# A Minibinder for a DUF6965 Protein

The target is a DUF6965 domain-containing protein from Bacteroidota.

Target sequence: MNYSSKAEWSAELTRLKQFFSTTEIPAPGEHQIDEASKIKDLKIAIQTFMTRAEDNVGNPVFQGTLYGLQKIEKYIEKYNASK

Starting binder: MAKKSKEERLEELEEKKKKIEVIIKIILELMEEVEKLIKMVKELLKESKKKGKSSILELIYQELVRIYEGLEINYQIEKKELKKVKKEIKKLKS

All structures and changes in binding described here are computed predictions, with no measurement to confirm them.

## The second helix near target K71

The first variant combines the binder swaps I23→A and E63→I, and is disfavored by the calculation. In the starting baseline, I23 on the first helix only grazes target N56, N59 and V61. E63 on the second helix lies against target K71, I72 and Y75 and forms a salt bridge with the lysine. The variant cannot be placed reliably on the target, so its contacts are unknown.

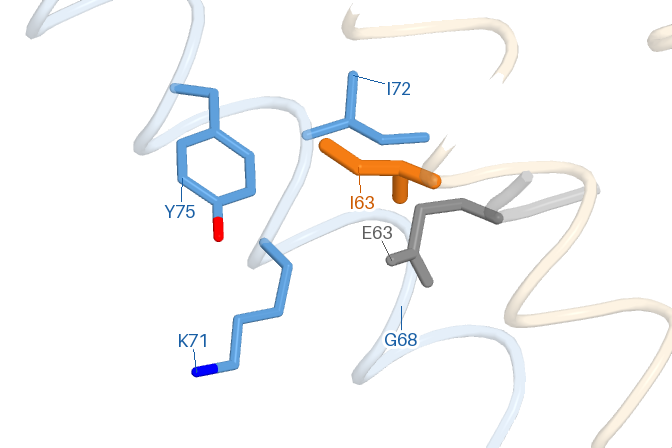
E63→I beside target K71, I72 and Y75, with the old side chain gray, the new one orange and target residues blue. Here and below, any dashes link polar atoms that lie close in one sampled model; only those that persist from model to model count as bonds in the text.

E63→I alone is also expected to give a weaker binder than the baseline. Again no dependable complex emerges. Isoleucine offers nonpolar surface but cannot pair with the charge of target K71, which suggests that the salt bridge matters.

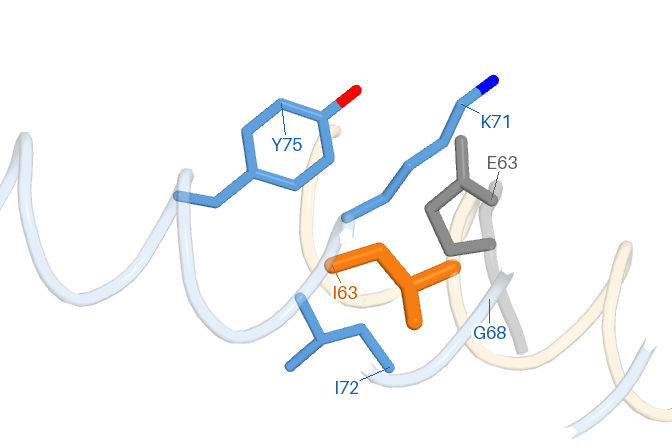
E63→I laid onto the baseline pose, near target K71, I72 and Y75.

The swap E63→T is predicted to be damaging. The binding arrangement remains uncertain, but threonine is short and neutral, so polarity alone seems a poor substitute for glutamate's reach and charge.

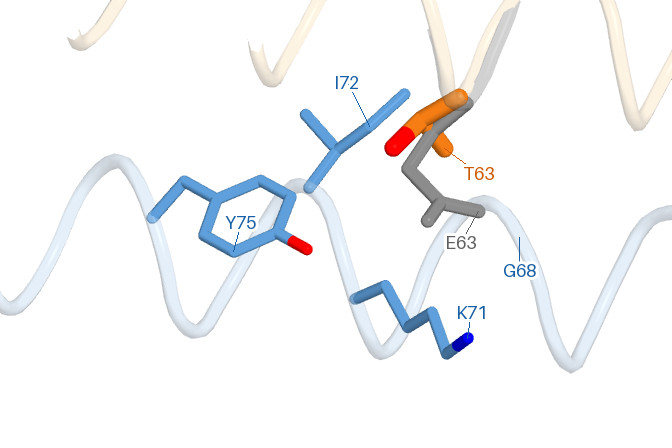
E63→T laid onto the baseline pose, with target G68, K71, I72 and Y75.

The calculation disfavors E63→P, and gives it no reliable placement. Proline removes the charge facing target K71 and, lacking a backbone amide hydrogen, may also distort the helix.

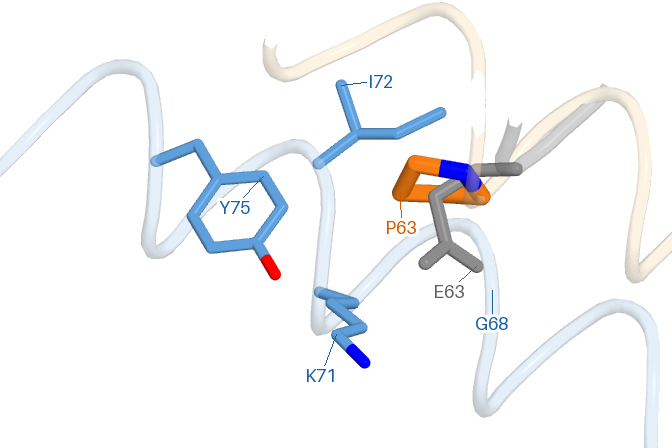
E63→P beside target K71, I72 and Y75.

Pairing E63→T with N74→A is predicted to be damaging too. Binder N74 rests against target V61 and hydrogen-bonds to its backbone, a bond alanine's side chain cannot make. The new contacts are unresolved, and since E63→T is disfavored alone, no separate cost can be assigned to N74→A. The starting design remains the baseline.

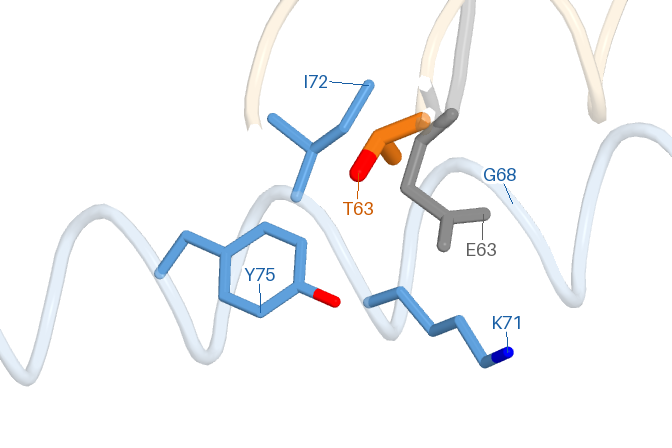
E63→T from the paired variant, laid onto the baseline pose near target K71, I72 and Y75.

## The flanks of the helices

Together, E35→L and L44→I are predicted to be highly advantageous. Binder E35 has no stable partner, whereas L35 meets target W9 and L13. Farther along the first helix, L44 only brushes target K38, while I44 fits against K38, I39 and L42.

The binder also shifts, bringing its L28 against target K6 and W9 and its M31 against W9. Binder L37 loses target L42, and binder E63 loses target Y75. Burying more nonpolar surface plausibly outweighs these losses, although neither swap can be credited alone. Both are carried into the new baseline.

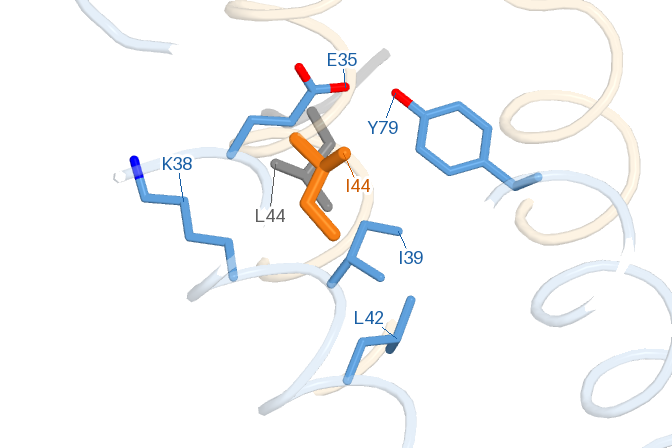
L44→I near target K38, I39 and L42, with the old binder laid onto the new pose.

I26→T with K42→Q is predicted to be tolerated, with no clear gain. Threonine keeps the contact that isoleucine makes with target F62. Glutamine, like lysine, lies along target F19 and F20, and it adds L16, so this contact may depend more on side-chain length than on charge. Neither swap is kept.

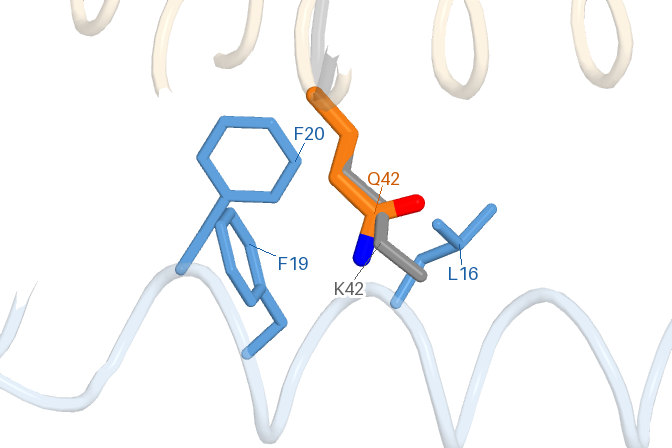
K42→Q beside target L16, F19 and F20.

The variant carrying E29→A and V65→W is expected to be a much weaker binder. Alanine reduces a salt bridge with target R52 to a glancing contact. V65 lightly touches target L13 and K17, but the larger tryptophan finds no lasting partner.

As the binder shifts, its E33 pairs with target R52 and its L37 regains target L42, but its L28 and M31 leave the target's K6 and W9 patch. That loss may explain the result, though either swap could be responsible. The baseline stands.

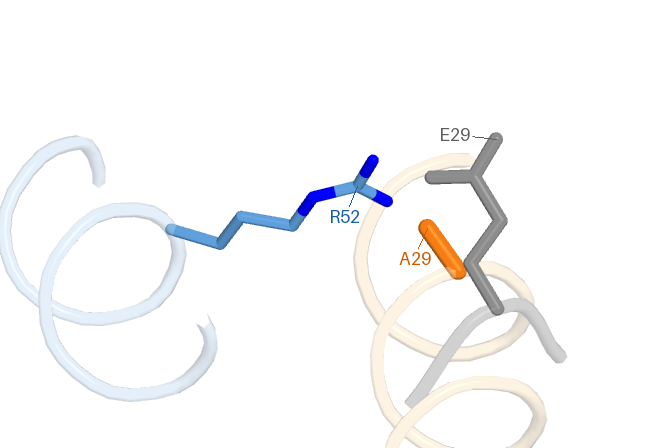
E29→A beside target R52.

## The connecting loop and both helices

K53→R makes little difference to predicted binding. At the start of the second helix, lysine has no consistent partner, while arginine forms a salt bridge with target E35 and touches target K83. Binder E63 also regains target Y75. A charge pair at the rim may add little because water competes for it. The swap is not retained.

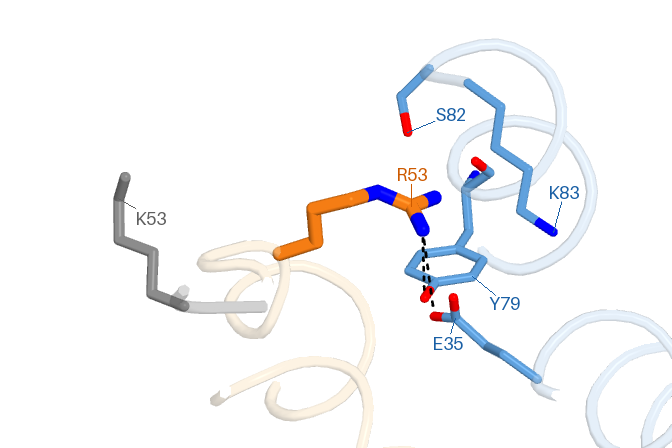
K53→R near target E35, Y79, S82 and K83.

The combination of L37→F and Y61→L is strongly disfavored by the calculation. In the baseline, binder L37 sits among target A45, I46 and F49, and binder Y61 leans on target F20. The variant has no trustworthy placement. Phenylalanine might crowd a site suited to leucine, or losing the tyrosine ring might loosen the packing at F20.

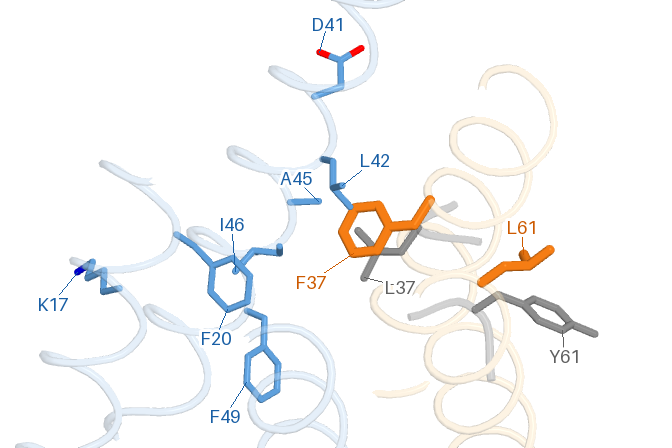
L37→F and Y61→L with target F20, A45, I46 and F49.

K50→F together with L71→F is predicted to be very damaging. In the loop, position 50 trades target P26 for D34 and E35, acidic neighbors poorly suited to phenylalanine. Position 71 keeps target F62 and adds F49 and T65. However, the binder moves, and its L28 and M31 again leave the target's K6 and W9 patch. Local gains apparently fail to repay that loss, and the baseline is unchanged.

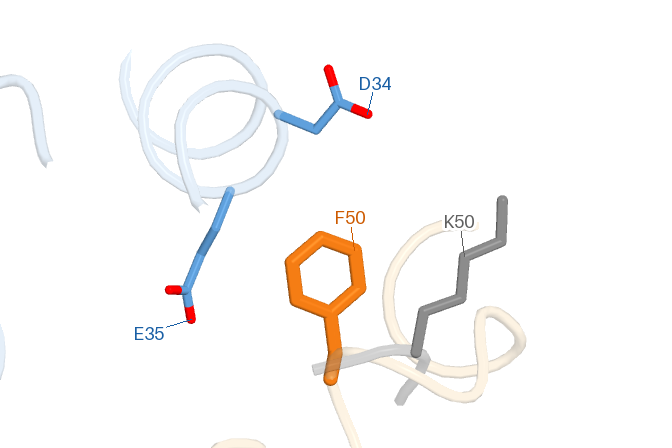
K50→F near target D34 and E35, with the old binder laid onto the new pose.

## Along the first helix

The single swap E43→Q is expected to give a far weaker binder and is discarded. Glutamate lies against target K38, whereas glutamine holds no steady contact. Lost charge attraction could contribute, but no salt bridge is modelled here, and the contacts do not explain so large an effect.

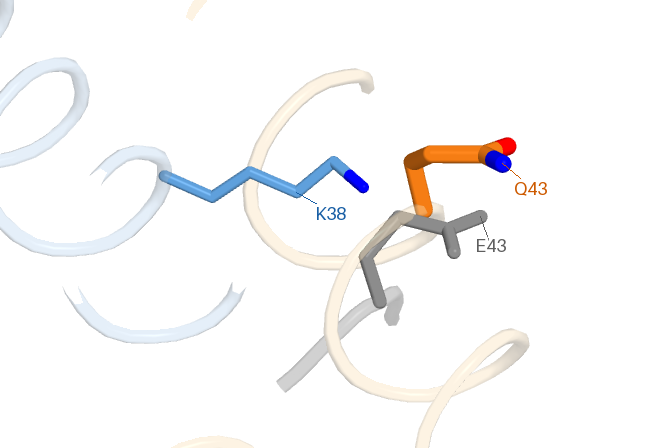
E43→Q beside target K38.

L30→F is favored by the calculation. Leucine already contacts target F49, R52 and F62. Phenylalanine keeps these and reaches A53, while binder E33 gains a salt bridge with target R52. The larger, flat ring probably fills this aromatic site more completely. F30 joins L35 and I44 in the baseline.

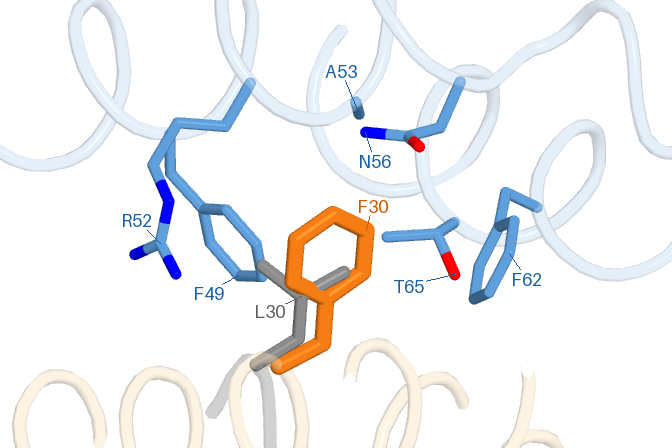
L30→F among target F49, R52, A53 and F62.

Against this baseline, I26→T with E43→Q is predicted to be roughly neutral. Threonine retains target F62 but loses N56. Binder E43 now only skims target K38, and glutamine again has no regular partner. The earlier penalty for E43→Q does not recur, perhaps because that contact is already marginal, so glutamate cannot be a general requirement here. Neither swap is adopted.

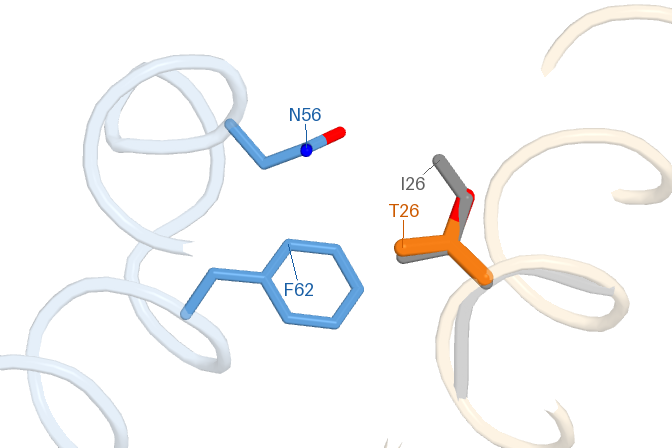
I26→T beside target N56 and F62.

E47→D is predicted to be tolerated, leaving the baseline in place. Glutamate makes faint contact with target H31 and E35, while the shorter aspartate settles against target K38 in a salt bridge. Binder L45 also gains target F19, and binder K53 pairs with target E35. As with K53→R, extra charge pairs near the loop bring no clear computed benefit.

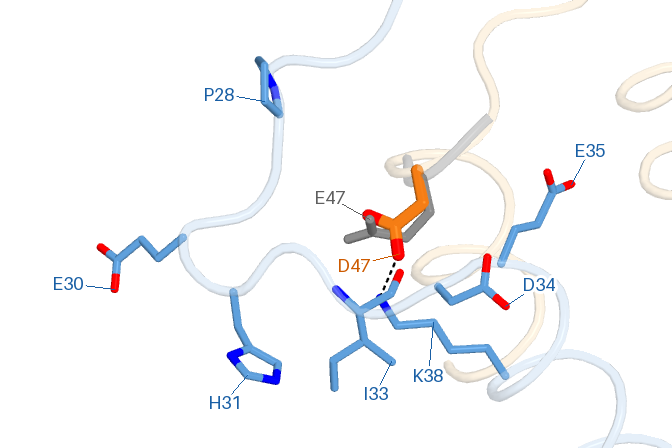
E47→D near target H31, E35 and K38.

With I23→E and N74→A, predicted binding is about unchanged. Position 23 exchanges packing against target N59 and F62 for a hydrogen bond to N59, possibly an even trade. Alanine at 74 still touches target V61, and since N74 lacks its earlier backbone hydrogen bond in this baseline, there may be little to lose. The swaps are not carried forward.

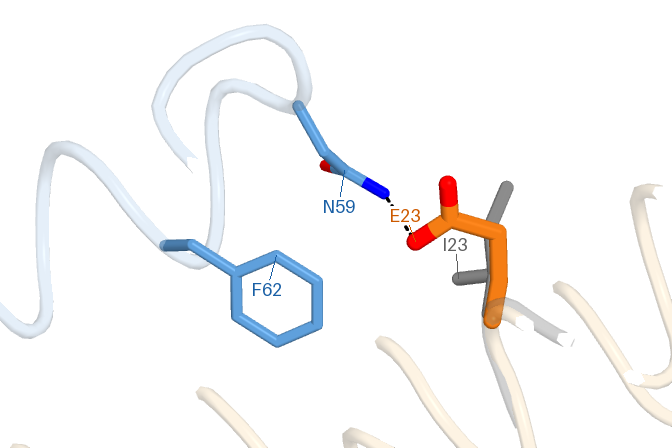
I23→E beside target N59 and F62.

## The whole interface

The best design carries L30→F, E35→L and L44→I, and is expected to be a much stronger binder than the start.

Final binder: MAKKSKEERLEELEEKKKKIEVIIKIILEFMEEVLKLIKMVKEILKESKKKGKSSILELIYQELVRIYEGLEINYQIEKKELKKVKKEIKKLKS

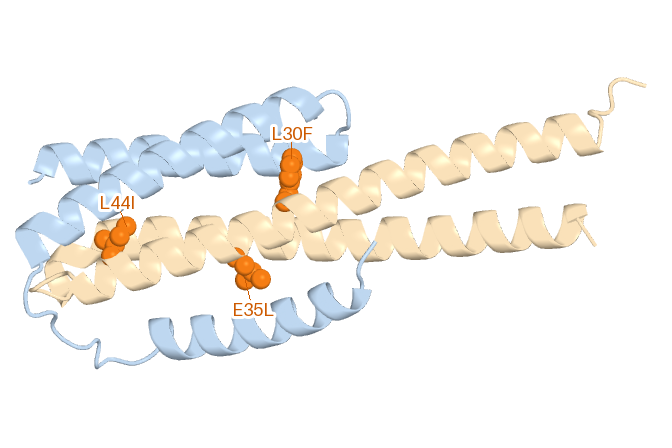
The final complex, with the target pale blue, the binder pale orange and the side chains changed by L30→F, E35→L and L44→I as orange spheres.

The predictions favor broad nonpolar coverage from the binder's first helix. Phenylalanine at 30 suits target F49 and F62. Leucine at 35 and isoleucine at 44, supported only as a pair, meet the target patches around W9 and L42, respectively. On the second helix, glutamate at 63, facing target K71, is preferred to isoleucine, threonine or proline.

Binder positions 23, 26, 42, 47, 53 and 74 can accept some swaps without predicted gain, while the cost of glutamine at 43 depends on context. The calculations argue against the paired swaps that put larger aromatic rings at 37, at 65, or at 50 and 71, and against shifts that draw binder L28 and M31 away from target W9.